# A nanobody interface on a glutamate ligase domain

The target is a glutamate ligase domain-containing protein from Bacillaceae. The site considered here spans several strands, the helices beside them and neighbouring loops rich in acidic residues. The binder is a 124-residue nanobody.

Target sequence: MFKHGAGANQVIHVFGFRGSRDPSKRKAMMDKSAKVSDYYILTLDDLNNSTMSEMEETLNEFHQNYGKGEVIYDRTKAIERAIEFAEDGDWVVITGKGHESYKEEFELGTSNDLETVKLLRDRVREVSRTS

Starting nanobody: QVQLQESGGGLVQAGGSLRLSCAASGRTDSLGIVGWFRQAPGKEREFVATVRLRRGKTVYADFVKGRFTLSRDNAKNMVYLQMNSLKPEDTAVYYCGAGENGGNPFDVEKYDYWGQGTQVTVSS

Predicted starting complex, target first:
């Protein structure tokens, strides 16, 4: 019978790249994520002067090169995935925006990362505890 | 102290389906993840899919999402990989791997225990 073992702390890192930022910083961000986290979810940050297609392609290129995570373009869905995947004792670390309002519209309709997390926690409280 | 045994491999035509099983025995109460990797001749072992045992959450490699489904039966210590819409490039030996206390599902080095593998061959 599979049972819950001793607690293991995974760090799940949700982040993206700001558009029009020096691309050389992006590799450094990926390398830092690899040092401090076990699993990444690459998502959108501010596009600024980049197009959506350009940033999506950039995320996919980095994902292909690093390979130890997921790409989910919609930032609110990326956060949702991270929270759903996490177990007790894990950390979900969301970086790049802090308290800043989103400049893009995302599926959950929220305005920032804190609001997104709050919405997702409220939805979990409404669901049965059978899982 | 954990033993893993794969079964369900075989020869199938492209577009067909197979269901792989991984039976775990021994000291399974400390396992945190169970997953599937595959290895084609001349290539390194490649992540396919894994499940975190406590909550049953799954992650899939990009190339198999939508075609493969991973499930588990905790009472029987079984993990299953349903493989649909098989392609010749899915031909490989499929290995069940397990790790204690969780870990990065994509990192082959986090899996401490391995089965002997089961061959999947997809003909065109």
């Amino acid at each position: 019978m599979f049972k819950h073992g001793a607690g293991a702390n995974q760090v799940i890192h949700v982040f993206g790249f700001r558009g029009s930022r020096d691309p050389s910083k992006r590799k450094a961000m990926m390398d830092k994520s690899a040092k401090v986290s076990d699993y990444y979810i690459l998502t959108l940050d501010d596009l600024n002067n980049s197009t959506m297609s350009e940033m999506e392609e950039t995320l996919n290129e980095f994902h292909q090169n690093y390979g130890k995570g997921e790409v989910i373009y919609d930032r609110t869905k990326a956060i949702e995935r991270a929270i759903e995947f996490a177990e007790d004792g894990d950390w979900v670390v969301i970086t790049g925006k802090g308290h800043e309002s989103y400049k893009e519209e995302f599926e959950l309709g929220t305005s920032n990362d804190l609001e997104t997390v709050k919405l997702l926690r409220d939805r979990v409280r409404e669901v049965s505890r059978t899982s | 102290q954990v033993q893993l045994q794969e079964s369900g491999g075989g020869l199938v035509q492209a577009g067909g389906s197979l269901r792989l099983s991984c039976a775990a025995s021994g000291r399974t109460d400390s396992l945190g993840i169970v997953g599937w990797f595959r290895q084609a001749p001349g290539k390194e072992r490649e992540f396919v899919a894994t499940v975190r045992l406590r909550r049953g959450k799954t992650v899939y490699a990009d190339f198999v999402k939508g075609r493969f489904t991973l499930s588990r039966d905790n009472a029987k210590n079984m993990v299953y990989l349903q493989m649909n819409s098989l392609k010749p490039e899915d031909t490989a030996v499929y290995y069940c791997g397990a790790g204690e206390n969780g870990g990065n599902p994509f990192d082959v080095e986090k899996y401490d225990y391995w089965g002997q593998g089961t061959q999947v061959t997809v003909s065109s």

Numbering runs sequentially along each chain, without an antibody scheme. All structures and binding outcomes are computed, and none is measured. Each design makes one or more swaps in the best nanobody so far, called the working design, and is compared with it.

## CDR3 beside the strands and CDR2 at the acidic loop

The first design makes N104→L in CDR3, where the asparagine rests against target D38 and hydrogen-bonds to its backbone. Taken alone, this variant is predicted to bind less tightly than the working design. No reliable pose emerges, plausibly because a hydrophobic side chain suits this polar spot poorly.

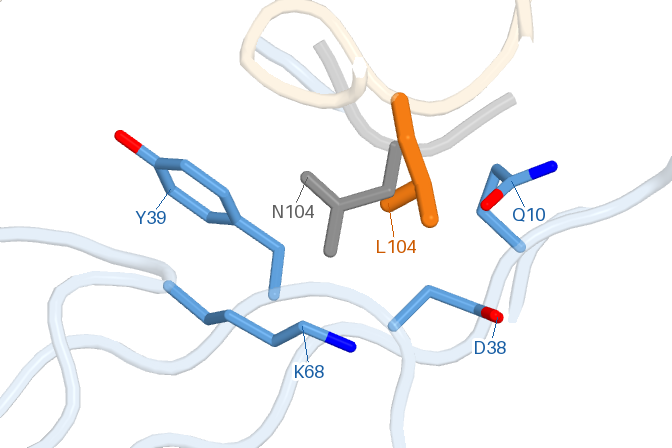
N104→L near target Q10, D38, Y39 and K68, with the old side chain gray, the new one orange and target residues blue. Here and below, any dashes link polar atoms that lie close in one sampled model; the text counts only contacts that most of the models share.

R52→Y/R54→I changes CDR2. R52 forms salt bridges with target E87 and D90, lies against F85, and hydrogen-bonds to Q10 and the F85 backbone. Binder R54 pairs with target E87 and touches D88. The predicted result is a large loss of binding, with no dependable placement of the nanobody. Removing positive charge opposite an acidic loop is the likely cause.

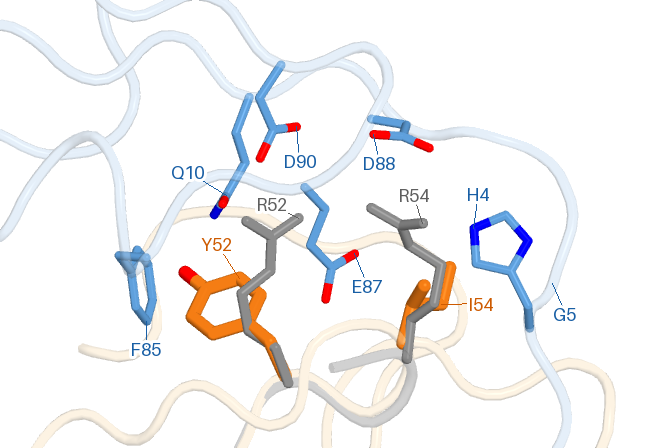
R52→Y/R54→I laid onto the earlier pose, with target H4, G5, Q10, F85, E87, D88 and D90.

P105→Y replaces a CDR3 proline that sits against target Y39. Under this swap, the interface is expected to become neither stronger nor weaker, so proline stays. The tyrosine keeps the contact, reaches target F85 and hydrogen-bonds to Q10. Binder R52 meanwhile loses its own bond to Q10, so gains and losses may cancel.

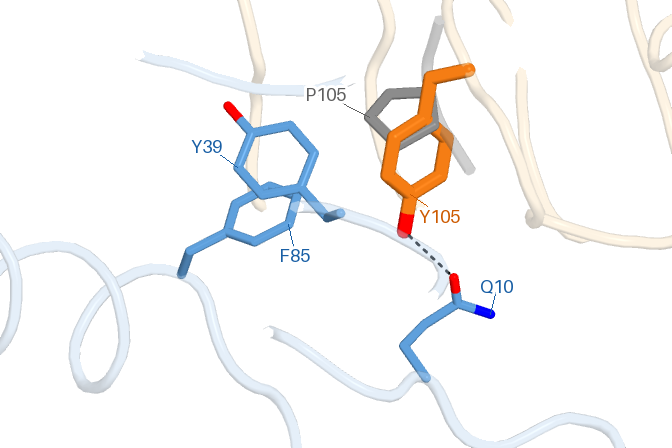
P105→Y with target Q10, Y39 and F85.

K57→R/V59→D alters CDR2 residues that both lean on F85 in a target helix, with the lysine also touching E84. Per the model, binding moves sharply downward, and the pose becomes uncertain. Aspartate may be costly to bury against an aromatic ring, although its effect cannot be separated from the arginine's.

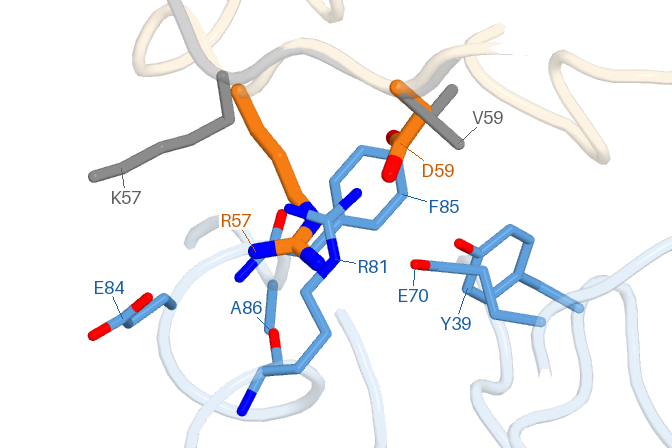
K57→R/V59→D laid onto the earlier pose, with target Y39, E70, R81, E84, F85 and A86.

R52→K exchanges the arginine that bridges target E87 and D90 for another cation. The swap is likely a setback for binding, and it yields no trustworthy pose. Charge alone appears insufficient, perhaps because lysine cannot spread hydrogen bonds across several partners as arginine's flat guanidinium group does.

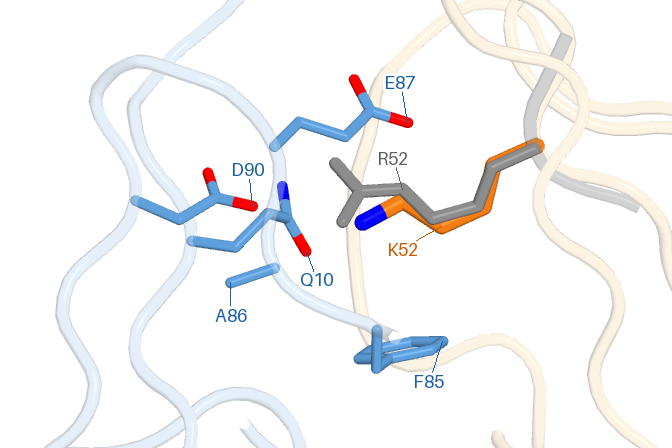
R52→K with target Q10, F85, A86, E87 and D90.

## CDR3 along target D38, Y39 and K68

In N101→M/N104→R/F106→T, the original N101 grazes target A8, N104 bonds to the target D38 backbone, and F106 lies across target Y39, K68 and G69. The computed outcome is a strongly destabilized complex with no settled pose. Loss of the aromatic ring and crowding at position 104 could both contribute.

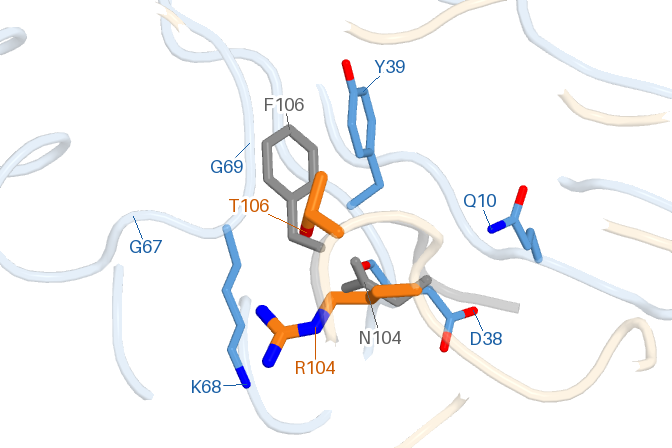
N104→R/F106→T laid onto the earlier pose, with target Q10, D38, Y39, G67, K68 and G69.

E100→P/N104→S replaces a glutamate with no steady target contact and the asparagine beside target D38. This variant is predicted to bind more tightly and becomes the working design. Serine preserves both the packing and the backbone hydrogen bond at D38, while proline only brushes target A6. The contacts do not explain the gain. Proline might stiffen the loop, or serine might fit more easily.

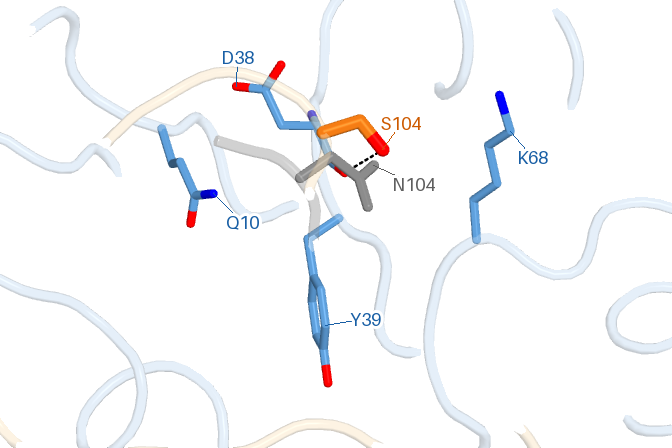
N104→S with target Q10, D38, Y39 and K68.

The next design is T28→L/R54→W/D107→P. In the working design, T28 touches target F2, R54 contacts target H4 and E87 and pairs with D88, and D107 forms a salt bridge with target K68. Modelled binding shows a large loss, and the nanobody cannot be placed reliably. Removing complementary charges from both CDR2 and CDR3 is a plausible reason, though no single swap can be blamed.

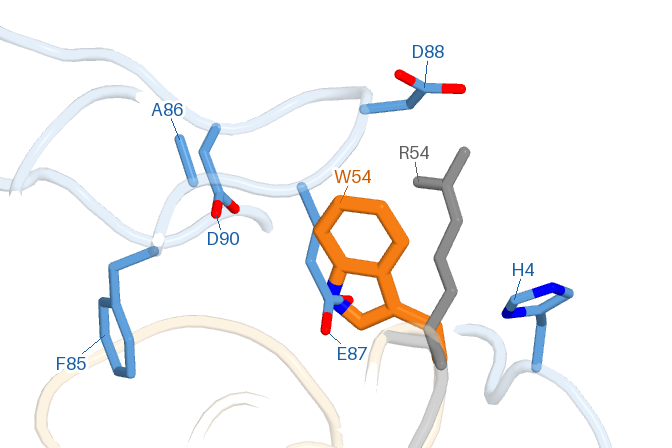
R54→W with target H4, F85, A86, E87, D88 and D90.

S104→V replaces the serine that hydrogen-bonds to the target D38 backbone. Under this swap, the interface is predicted to become much weaker, with no credible pose. Valine, like leucine earlier, has no polar group on its side chain, which suggests that the position needs polarity as well as modest size.

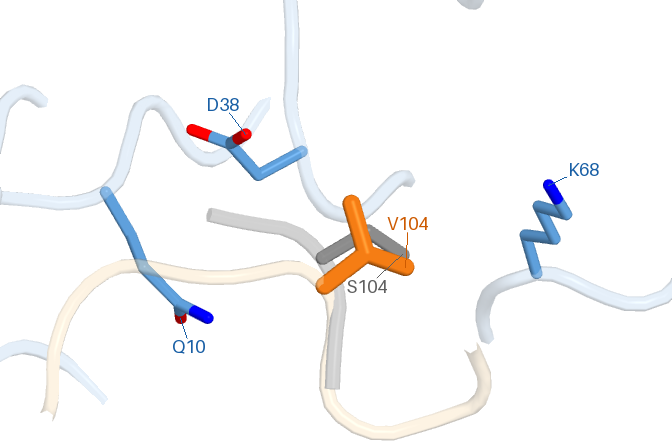
S104→V with target Q10, D38 and K68.

G102→Q/F106→H changes a glycine that skims target A8, N9 and Q10, and the phenylalanine over target Y39, K68 and G69. Per the model, binding moves downward. Glutamine finds no steady partner, histidine keeps Y39 and K68 but loses G69, and several binder contacts with target F2 disappear. The smaller, more polar ring may cover its patch less well, though the glutamine could also contribute.

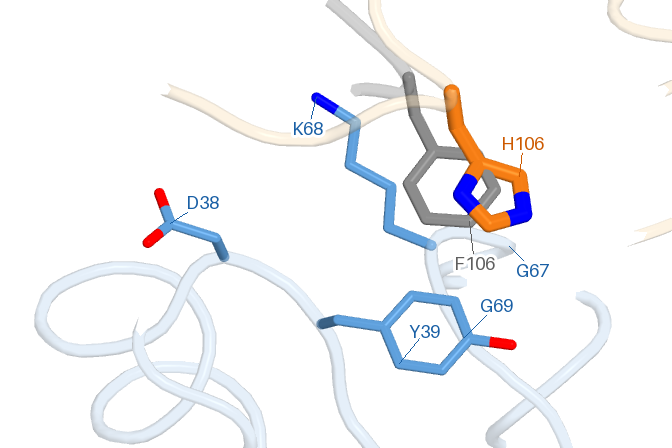
F106→H with target D38, Y39, G67, K68 and G69.

K57→S/G102→K/F106→E alters the same CDR3 pair along with the lysine against target E84 and F85. The combination is likely a major setback for binding, and its pose is unresolved. One possible cause is that a carboxylate cannot supply the broad nonpolar face that phenylalanine presents to target Y39.

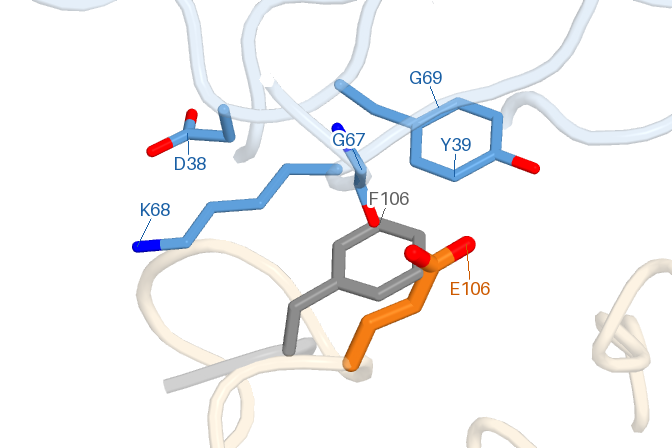
F106→E with target D38, Y39, G67, K68 and G69.

## The surface around target Y39 and F85

P105→I replaces a proline that now only grazes target Q10, D38 and Y39. The predicted outcome is a more stable complex, and the swap is carried forward. Isoleucine packs against Y39, while the hydrogen bonds from binder R52 to target Q10 and from binder S104 to target D38 are lost. Better nonpolar packing may outweigh those losses. Since tyrosine brings no gain here, shape probably matters more than bulk.

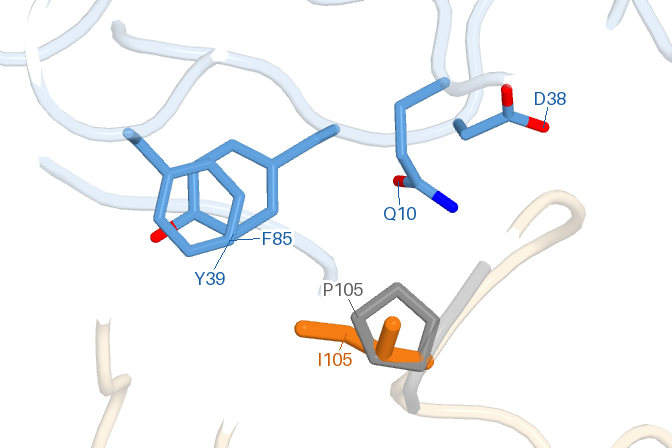
P105→I with target Q10, D38, Y39 and F85.

V59→H changes a CDR2 valine that at this stage rests on target Y39. Taken alone, the variant is expected to bind far less tightly than the working design, and no convincing pose is found. Together with the earlier aspartate design, this suggests that larger or polar side chains fit poorly against the target's aromatic surface here.

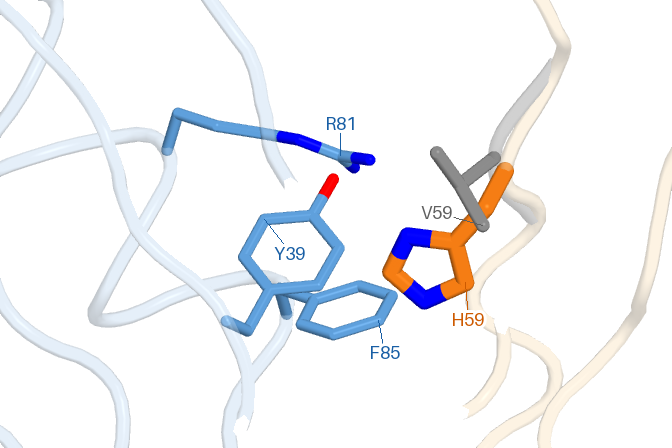
V59→H laid onto the earlier pose, with target Y39, R81 and F85.

In L53→S/G102→R/F106→M, the original L53 brushes target E87, G102 shares a backbone hydrogen bond with target A8, and F106 covers target Y39, K68 and G69. The computed result is a large loss of binding. Serine still brushes E87, arginine only skims A8 and Q10, and methionine retains just K68. Binder I105 also moves from target Y39 to F85. The swaps may together loosen CDR3 from Y39.

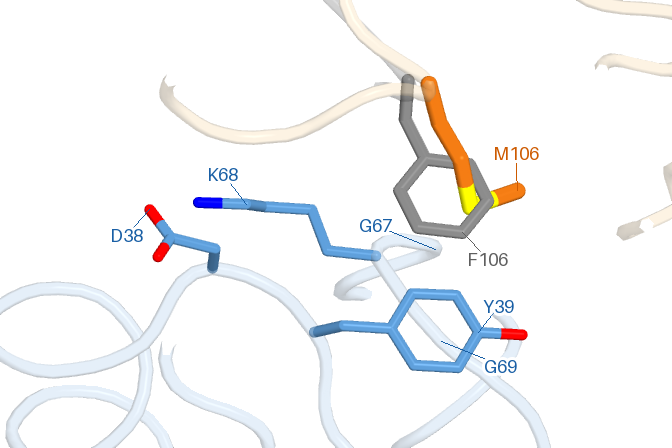
F106→M with target D38, Y39, G67, K68 and G69.

## The three CDRs across the site

G32→N/I33→A/K57→G changes two CDR1 residues without steady target contacts and the lysine on target E84 and F85. Under these swaps, the interface is predicted to become stronger, and all three enter the working design. Asparagine packs against target A8, alanine has no steady contact, and glycine lightly touches F85.

The pose also shifts. New hydrogen bonds join the binder R55 backbone to target E87 and the backbones of binder G102 and target G7, and binder S104 regains its bond to target D38. This reseating may explain the gain, but no individual swap can take the credit.

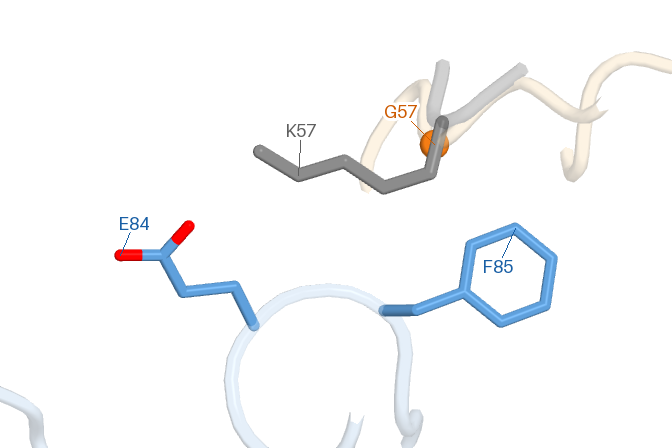
K57→G with target E84 and F85.

R52→V replaces the arginine that still pairs with target E87 and D90 and bonds to the F85 backbone. Per the model, binding moves steeply downward, leaving no reliable pose. Valine lacks both reach and charge, which fits the milder predicted loss with lysine.

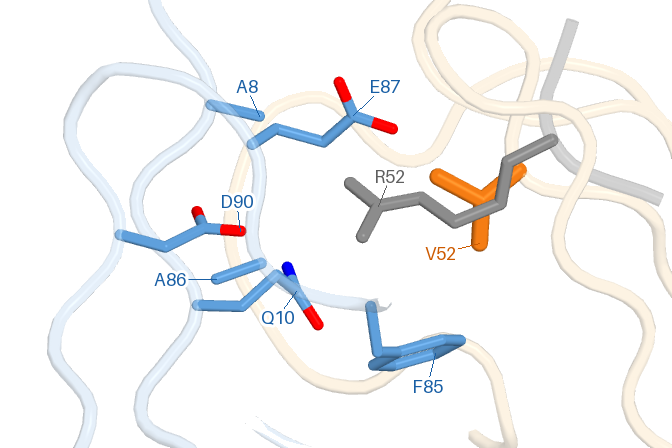
R52→V with target A8, Q10, F85, A86, E87 and D90.

F106→Y adds a hydroxyl to the ring lying on target Y39, K68 and G69. The swap is predicted to be a severe setback. Tyrosine keeps those contacts and adds a hydrogen bond to the G69 backbone, but binder I105 loses its packing on Y39. The hydroxyl may displace the loop, although the contacts hardly explain so large a loss.

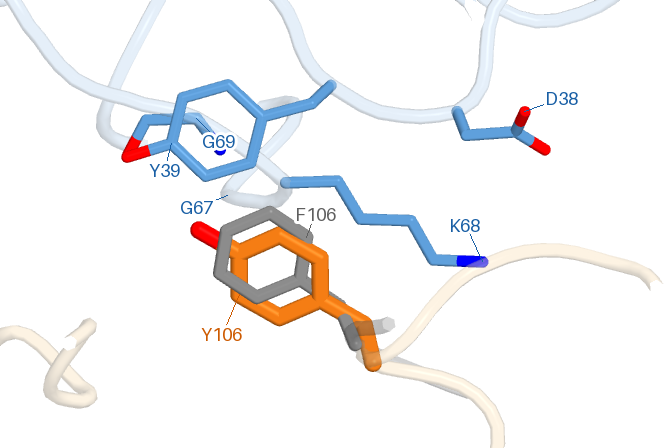
F106→Y with target D38, Y39, G67, K68 and G69.

G57→I/I105→T changes the glycine grazing target F85 and the isoleucine that now packs against target Q10, Y39 and F85, with its backbone bonded to Q10. The modelled outcome is a greatly destabilized complex whose pose is uncertain. Bulk at position 57 may obstruct the shifted pose, and threonine offers less nonpolar surface at 105. Either could be responsible.

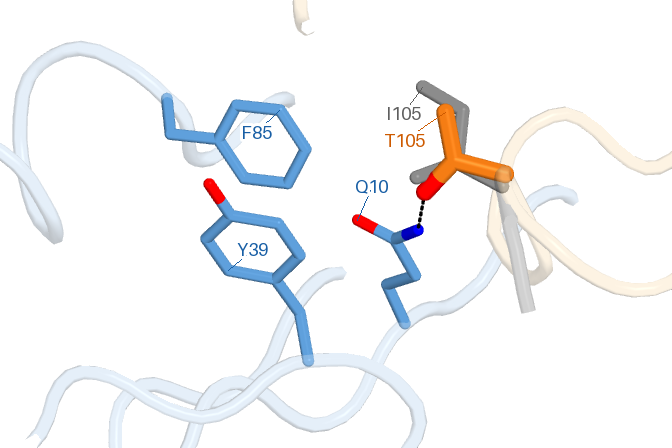
I105→T with target Q10, Y39 and F85.

## The whole interface

The best design overall carries G32→N/I33→A/K57→G/E100→P/N104→S/P105→I. It is predicted to bind far better than the starting nanobody, and its interface is modelled with confidence.

Final nanobody: QVQLQESGGGLVQAGGSLRLSCAASGRTDSLNAVGWFRQAPGKEREFVATVRLRRGGTVYADFVKGRFTLSRDNAKNMVYLQMNSLKPEDTAVYYCGAGPNGGSIFDVEKYDYWGQGTQVTVSS

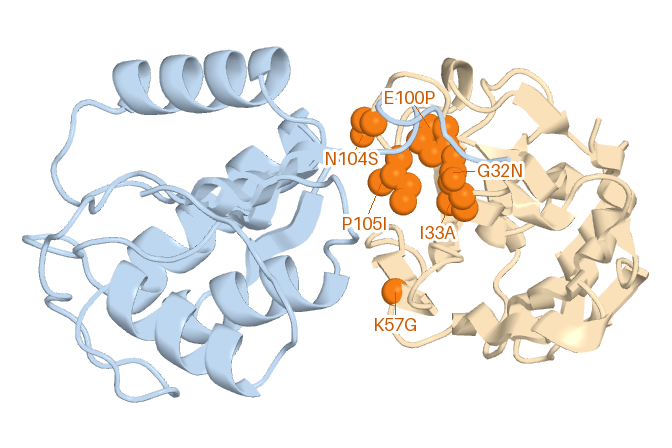
The final complex, with the target pale blue, the binder pale orange and side chains that differ from the start as orange spheres.

The predictions favor a binder that meets the target's acidic loop with positive charge and covers target Y39 and F85 with closely fitted nonpolar side chains. Binder position 52 calls for arginine opposite target E87 and D90. Among the residues tried, the aromatic surface is best served by valine at binder position 59, isoleucine at 105 and phenylalanine at 106. Position 104 suits a small, neutral hydrogen-bond donor, serine or asparagine, facing the target D38 backbone. Support for binder N32, R54, G57, P100, G102 and D107 is weaker, because these positions change only in combination with others.

The predictions disfavor replacing binder R52, even with lysine, and placing hydrophobic residues at 104 or polar ones at 59. They also argue against altering the ring at 106, where even a swap that adds a hydrogen bond lowers predicted binding.